Variants of a minibinder against the piccolo C2 domain

The target is the C2 domain of protein piccolo from Rattus norvegicus.

Target sequence: VMGEIKLALKKEMKTDGEQLIVEILQCRNITYKFKSPDHLPDLYVKLYVINISTQKKVIKKKTRVCRHDREPSFNETFRFSLSPAGHSLQILLFSNGGKFMKKTLIGEACIWLDKVDLRKRIVNWH

Starting binder sequence: QEFPMTRRDRRDLRQFQRQNRQMFRRTKRKYPNDPREAWRIALDQLRDNYEDLLDDNRDAMPKREWRLYRRVMRREFRKDRRANRKIIFQ

Here is the predicted structure of the unmutated complex.
């Protein structure tokens, strides 16, 4: 376990169909070994919604970069016009490398949306 | 008017391009009998690597400075693409 990310999931019924709501809240207890113990990384989250039967990434979004913070609070809400059934949510935490350096994958989580009761707002750490 | 690059910036860019070259060599090894597929896959990743840097740094500098940075990175992408095409097809 490289750390924990707090996120909230919910579905809502709209007049034109179901809406998936994903909130990327905060990270804590990041155990990734940065170059020094005092290093304060620039972190952001990418999320993908994946159709399980096709394995296609149907939605791609990312948060802002939270700079110089080992325990970022993003508090960003993403709303998608799709039915959560048959989809998974992939969450990737990245450290921004700078102007000329490649980003680093810090951690990853995958959530099968069929296995979550989305009728109410569900908040979990990963 | 050019984006002001420090000595460290130039070192980091060379390392970034070395990492891309290593990725092209790995991809070539995965598709030894299909260099066109290796090229397609590695080029897509190269574009992603450069676009990620551009997007990740959009808010890290004033908009005018970012546009100069973008110009440099687009030029460097084209150089990197050209060099790595030789790696795939030679």
């Amino acid at each position: 376990v490289m750390g924990e990310i707090k996120l909230a999931l919910k579905k809502e019924m709209k007049t034109d169909g179901e809406q998936l709501i994903v909130e990327i809240l905060q990270c804590r207890n990041i155990t990734y070994k940065f170059k020094s113990p005092d290093h304060l990384p620039d972190l952001y989250v990418k999320l993908y919604v994946i159709n399980i039967s096709t394995q296609k990434k149907v939605i791609k979004k990312k948060t802002r970069v939270c700079r110089h913070d080992r325990e970022p609070s993003f508090n960003e809400t993403f709303r998608f016009s799709l039915s959560p059934a048959g989809h998974s949510l992939q969450i990737l935490l990245f450290s921004n490398g700078g102007k000329f350096m490649k980003k680093t994958l810090i951690g990853e989580a995958c959530i099968w949306l069929d296995k979550v009761d989305l009728r109410k707002r569900i908040v979990n750490w990963h | 008017q050019e984006f002001p690059m420090t000595r460290r910036d130039r070192r980091d860019l060379r390392q970034f391009q070395r990492q891309n070259r290593q990725m092209f060599r790995r991809t070539k090894r995965k598709y030894p009998n299909d260099p066109r597929e290796a090229w397609r896959i590695a080029l897509d990743q190269l574009r992603d690597n450069y676009e990620d840097l551009l997007d990740d740094n959009r808010d890290a500098m004033p908009k005018r400075e970012w546009r100069l940075y973008r110009r440099v990175m687009r030029r460097e992408f084209r150089k990197d693409r050209r060099a790595n095409r030789k790696i795939i097809f030679q």

All structures and outcomes here are computed predictions, unconfirmed by experiment.

Round 1 applies F3Y+M5S+A60K to the binder's loops. F3 rests against target K99 and F100, M5 against F100, and A60 grazes target R67. Relative to the starting design, predicted affinity is neither raised nor lowered. Y3 keeps only F100, S5 loses steady contact, and binder K60 pairs with target D42. New contacts, including binder P4 on target F100, may offset the lost packing.

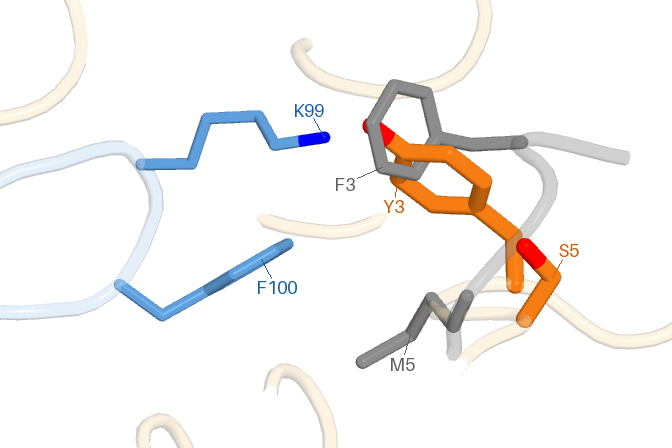
F3Y+M5S near target K99 and F100, with the old binder overlaid on the new pose, old side chains gray, new ones orange and target residues blue. Dashes in these pictures mark polar contacts in a single prediction; the text goes by what most predictions agree on, which may be fewer bonds.

Round 2 tests L53V+D56H+M61V. In binder helix 2, L53 packs against target F100 and M101, while D56 hydrogen-bonds to target Y44 and pairs with K62; binder loop residue M61 meets target K99. The combination is predicted to be neutral for binding and is not kept. V53 hardly reaches the target, V61 retains K99, and H56 lies against target Y44, V65 and N96, perhaps making up for the lost salt bridge.

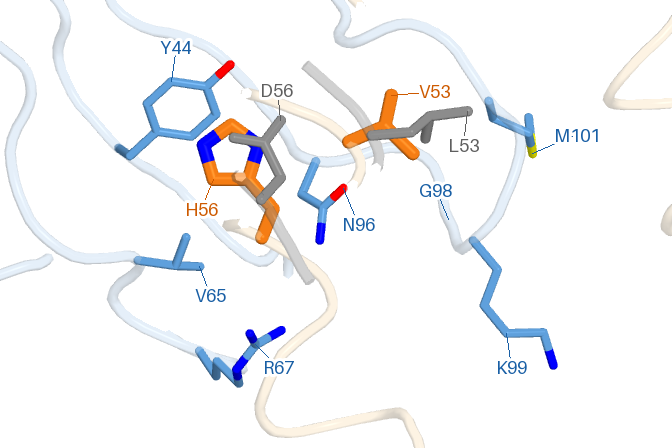
L53V+D56H among target Y44, V65, N96 and M101.

Round 3 introduces D12Y+D52Y. D12, in binder helix 1, lies against target F100 and M101, and D52, in helix 2, forms salt bridges with target K46 and K103. The predicted outcome is a large loss of affinity, and the pair is discarded. The binder can no longer be placed reliably. Lost charge pairing or added aromatic bulk could be responsible.

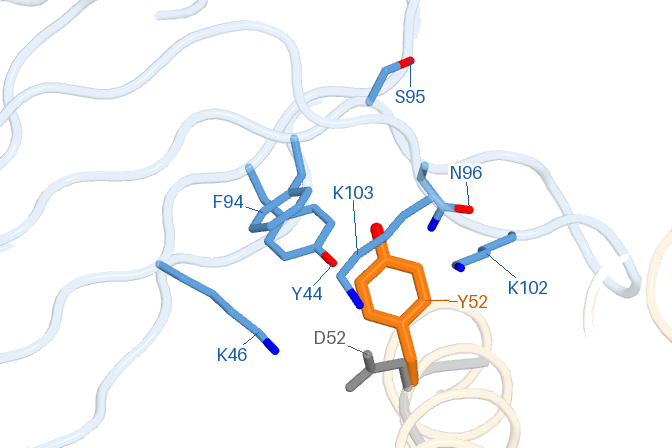
D52Y overlaid on the earlier pose, near target Y44, K46 and K103.

Round 4 places D9F+Q19D in helix 1, where D9 contacts target F100 and Q19 only brushes target K102. Under these mutations, predicted binding is worse, so the starting design stands. No dependable pose emerges to explain why, although an aromatic ring near F100 and an acid near K102 both look chemically reasonable.

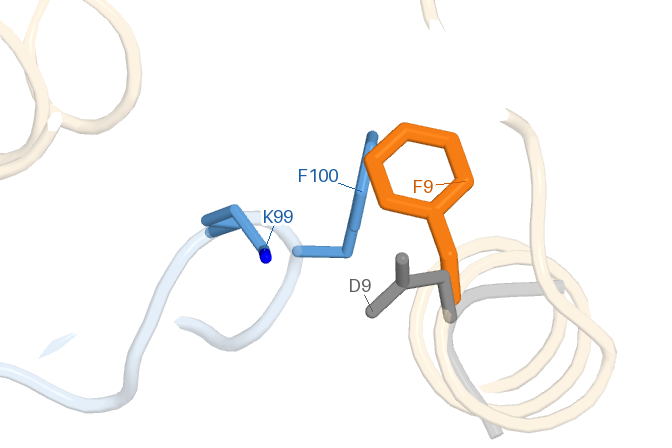
D9F overlaid on the earlier pose, beside target K99 and F100.

Round 5 tests F16R+N57T. F16, in helix 1, leans on target K102; N57, in helix 2, hydrogen-bonds to the backbone of target G98 and touches K99. With both in place, modelled binding stays about level, and neither is kept. R16 makes little contact, and T57 retains only K99. Gains elsewhere, such as a salt bridge from binder D44 to target K60, may balance the losses.

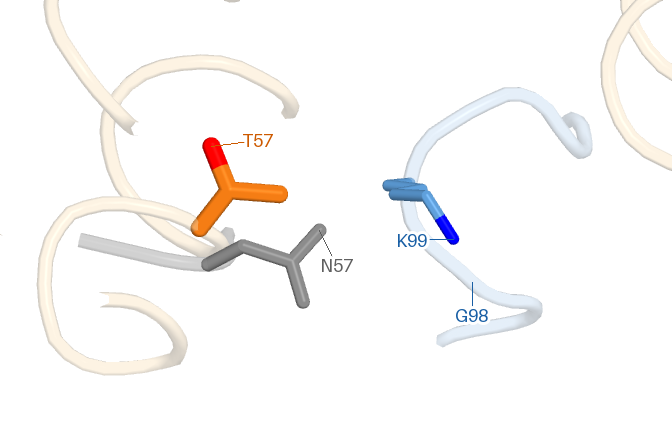
N57T beside target G98 and K99.

Round 6 considers N57S+A60D, replacing the asparagine that meets target G98 and K99 and the alanine near target R67. Against the best design so far, computed affinity is essentially unmoved, and the pair is dropped. S57 has no stable partner, D60 only skims target V65 and R67, and binder M61 leaves K99. The contacts of N57 therefore appear dispensable.

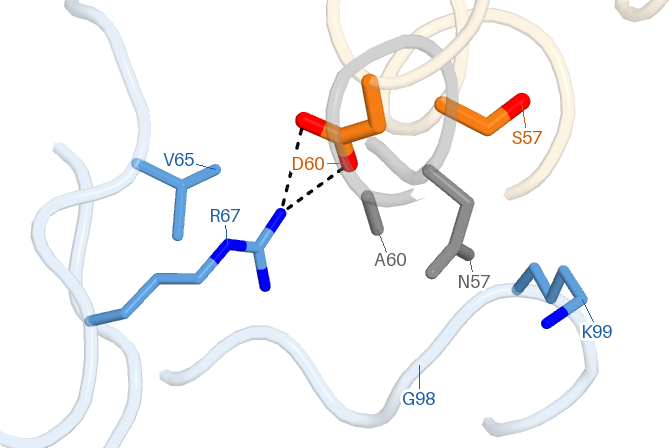
N57S+A60D with target V65, R67, G98 and K99.

Round 7 combines F16G+D52M+D55Q. Binder F16 contacts target K102, D52 pairs with target K46 and K103, and D55, also in helix 2, scarcely reaches target K62. The set is predicted to be unfavorable for binding and is rejected. Its pose is uncertain. Removing acids that face lysines plausibly weakens attraction, and glycine may also destabilize helix 1.

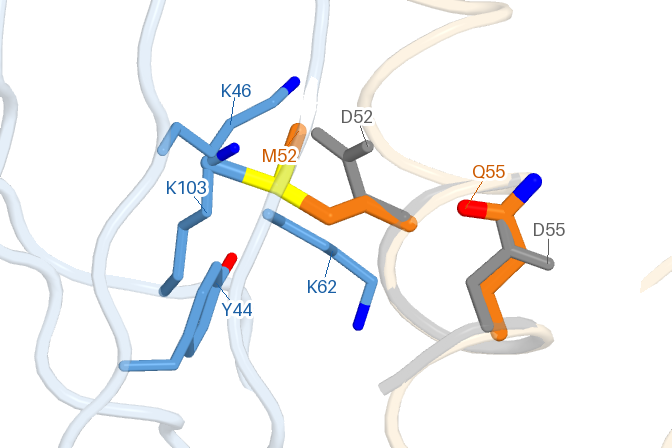
D52M+D55Q with target Y44, K46, K62 and K103.

Round 8 makes F3N+D12G, where F3 covers target K99 and F100 and D12 adjoins target F100 and M101. The prediction is a loss of affinity, leaving the starting design in place. The variant has no well-defined placement. Both replacements are smaller or less hydrophobic, which may leave target F100 poorly enclosed.

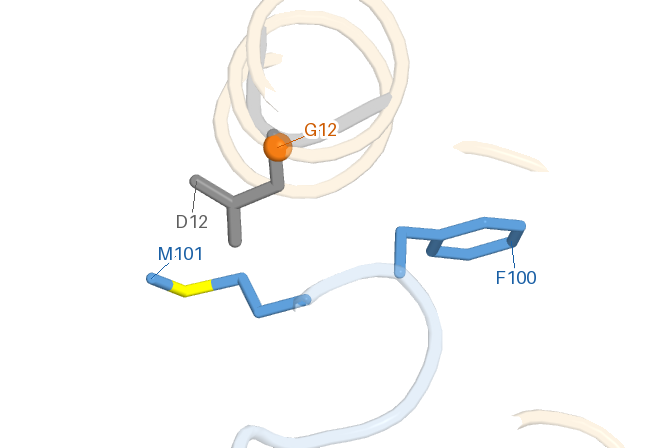
D12G overlaid on the earlier pose, beside target F100 and M101.

Round 9 tests M5A+N49D+L53R. Binder M5 and L53 both touch target F100, L53 also meets M101, and N49, in helix 2, grazes target K102. Under this set, predicted binding is largely unaffected, and it is not retained. D49 forms salt bridges with target K102 and K103, R53 hydrogen-bonds to target N96 and the backbone of G98 and M101, and A5 disengages. The polar gains may be cancelled by lost hydrophobic contact.

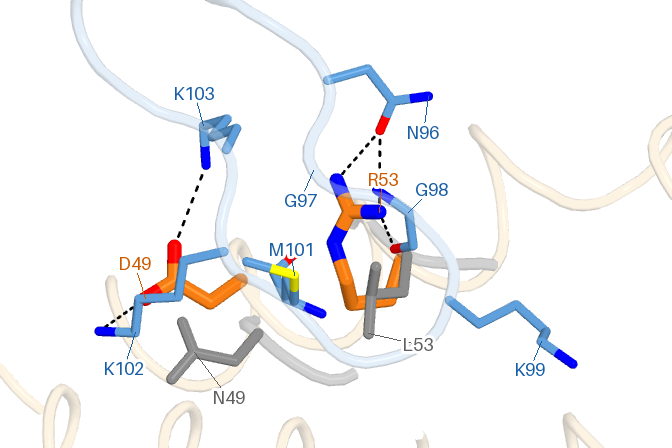
N49D+L53R near target N96, G98, M101, K102 and K103.

Round 10 introduces F3I+D12E+M61L at binder positions that together lie against target K99, F100 and M101. With these in place, expected binding falls, and the variant is set aside. The pose is too uncertain to show new contacts. Each mutation preserves charge or hydrophobic character, so side-chain shape may matter around this target loop.

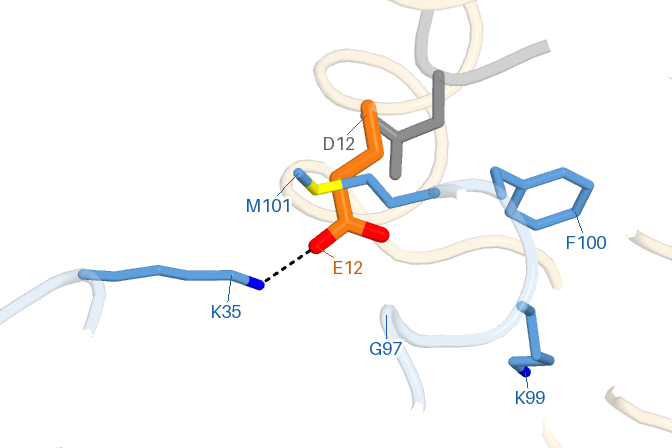
D12E near target K35, K99, F100 and M101.

Round 11 tests D52E+Y69E. D52 bridges to target K46 and K103, while Y69, in helix 3, hydrogen-bonds to the backbone of target K99 and packs against K99 and F100. Predicted affinity is lowered relative to the starting design, which remains the best design so far. No reliable pose results. Losing the tyrosine ring or lengthening the acid at position 52 could each account for this.

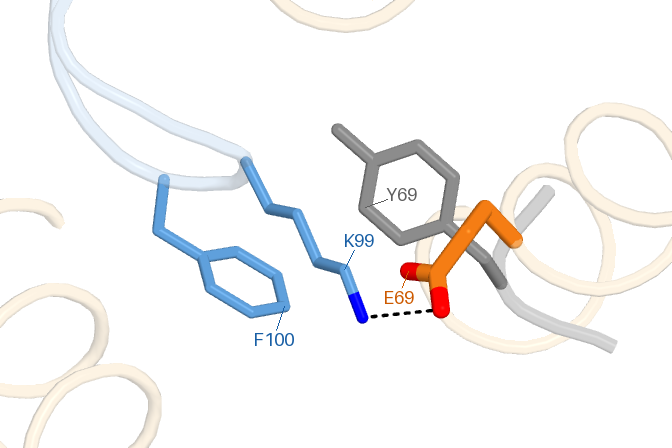
Y69E beside target K99 and F100.

Round 12 combines F3Y+N49D+M73V. F3 rests on target K99 and F100, N49 lightly meets target K102, and M73, in helix 3, contacts target F100. The combination is predicted to be favorable for binding and becomes the best design so far. Y3 keeps F100 and hydrogen-bonds to K99, D49 pairs with target K102 and K103, and V73 hardly reaches F100. Binder F16 also gains contact with target F100 and M101. F3Y and N49D each appeared earlier in neutral sets, so their polar contacts may pay off only together, or with binder M5 and L53 intact; a contribution from M73V cannot be excluded.

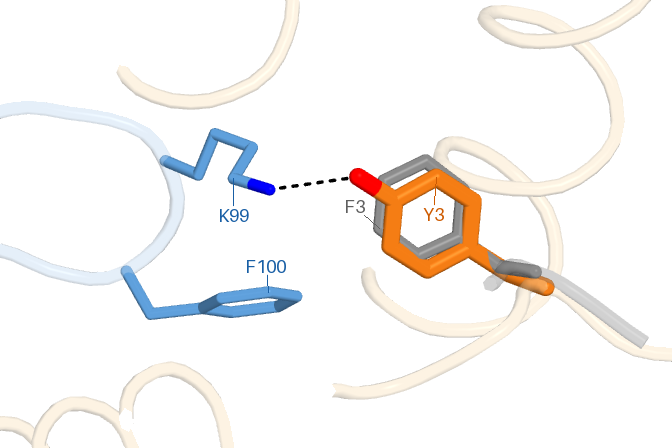
F3Y beside target K99 and F100.

Round 13 adds D56N+R58K to helix 2 of that design. Here D56 packs against target Y44, V65 and N96, pairs with K62 and makes backbone hydrogen bonds to R67 and N96; binder R58 has no lasting target contact. The predicted outcome is a large gain of affinity, and both mutations are carried forward. N56 keeps Y44, V65 and R67 and now hydrogen-bonds to K62, while K58 stays unengaged. Binder E51 gains a salt bridge to target K60, and binder D48 a backbone hydrogen bond to target K103. Position 56 is the likelier cause, though it is not tested alone: a compact neutral amide may be easier to bury against Y44 and V65 than a carboxylate.

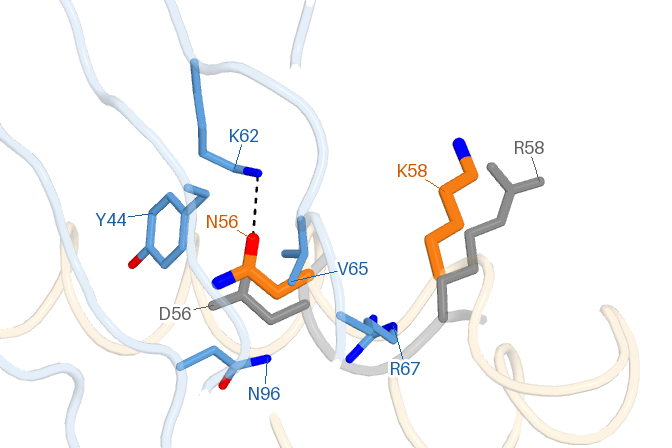
D56N+R58K with target Y44, K62, V65, R67 and N96.

Round 14 tests D52Q+D55E+N56W. D52 hydrogen-bonds to target Y44 and pairs with K46 and K103, binder D55 pairs with target K62, and binder N56 meets target Y44, K62, V65 and R67. Under these mutations, modelled binding is far worse, and none is kept. Q52 retains the bond to Y44 but forms no salt bridges, E55 still pairs with K62, and W56 packs more widely but loses K62. Binder D48 and E51 also release target K60. Lost charge, and perhaps a helix displaced by tryptophan, seem to outweigh the extra packing.

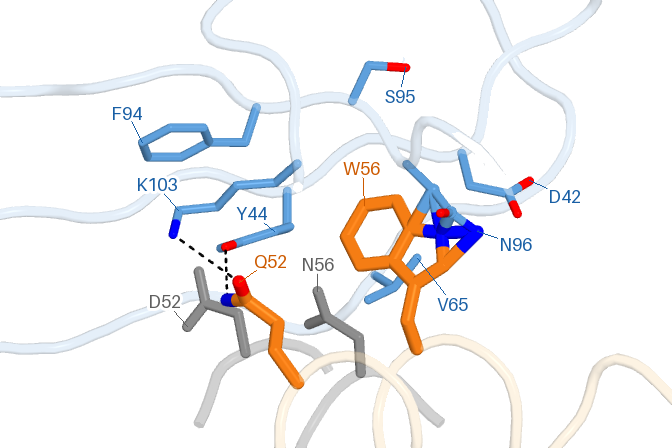
D52Q+N56W among target D42, Y44, V65, N96 and K103.

Round 15 introduces F16W+D49F+Y69Q. F16 lies against target M101 and K102, D49 pairs with target K102 and K103, and Y69 holds target K99 and F100. With this set in place, predicted binding falls sharply, and it is discarded. W16 keeps only K102, F49 merely rests on K103, and Q69 touches F100 without the hydrogen bond to the K99 backbone. The missing polar contacts to this loop probably contribute, though their shares cannot be separated.

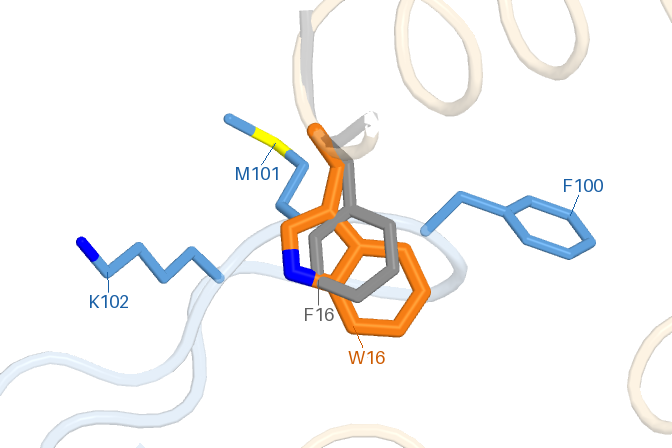
F16W beside target F100, M101 and K102.

Round 16 considers L13V+Q45R+A60L. L13, in helix 1, packs against target F100, while Q45, in helix 2, and loop residue A60 just brush target K103 and R67, respectively. Relative to the best design so far, predicted affinity is about the same, so the set is not adopted. V13 still meets F100, L60 settles against R67, and R45 finds no steady partner. The added packing may be offset by contacts lost at binder D48 and D55.

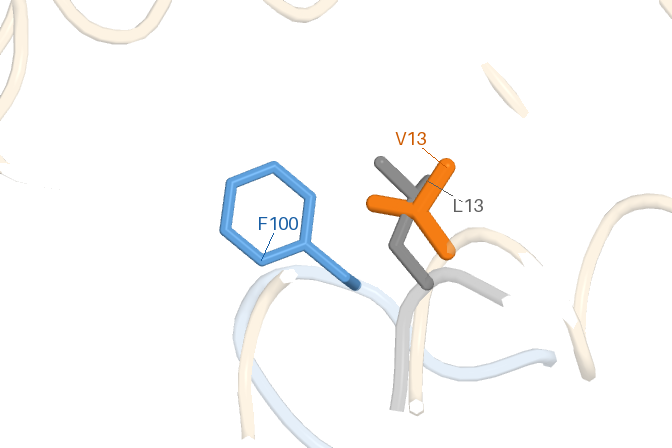
L13V beside target F100.

The best design overall comes from round 13 and carries F3Y+N49D+D56N+R58K+M73V. It is predicted to bind far better than the starting design, and its interface is modelled with confidence.

Final binder sequence: QEYPMTRRDRRDLRQFQRQNRQMFRRTKRKYPNDPREAWRIALDQLRDDYEDLLDNNKDAMPKREWRLYRRVVRREFRKDRRANRKIIFQ

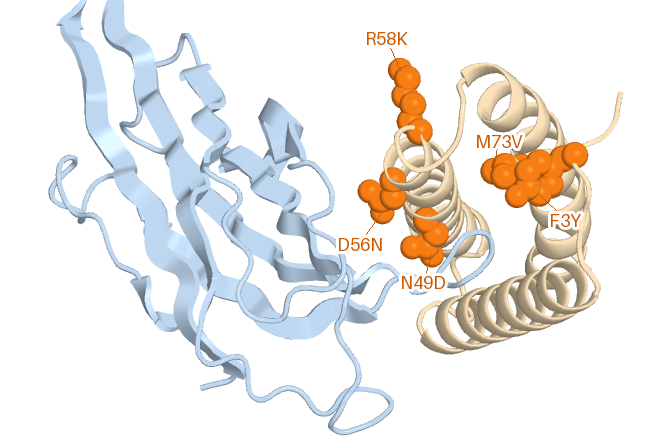
The final complex, with the target pale blue, the binder pale orange and side chains that differ from the start as orange spheres.

The predictions favor a binder that encloses target F100 and its loop while presenting acids to the nearby lysines. Binder Y3, M5, D9, D12, L13, L53 and Y69 surround F100, with the tyrosines also hydrogen-bonding to target K99, and binder F16 covers target M101 and K102. Along helix 2, acids at positions 48, 49, 51, 52 and 55 meet target K46, K60, K62, K102 and K103. At binder position 56, against target Y44 and V65, the favored design has a small neutral amide, whereas sets containing histidine or tryptophan bring no predicted gain.

Binder positions 5, 13, 53, 57 and 60 appear to tolerate the replacements tried. Every variant that replaces binder D12, D52 or Y69 has weaker predicted binding, even when aspartate only becomes glutamate. Although those mutations always come with others, the predictions favor keeping short acids at 12 and 52 and tyrosine at 69, and avoiding large aromatic side chains at 49, 52 and 56.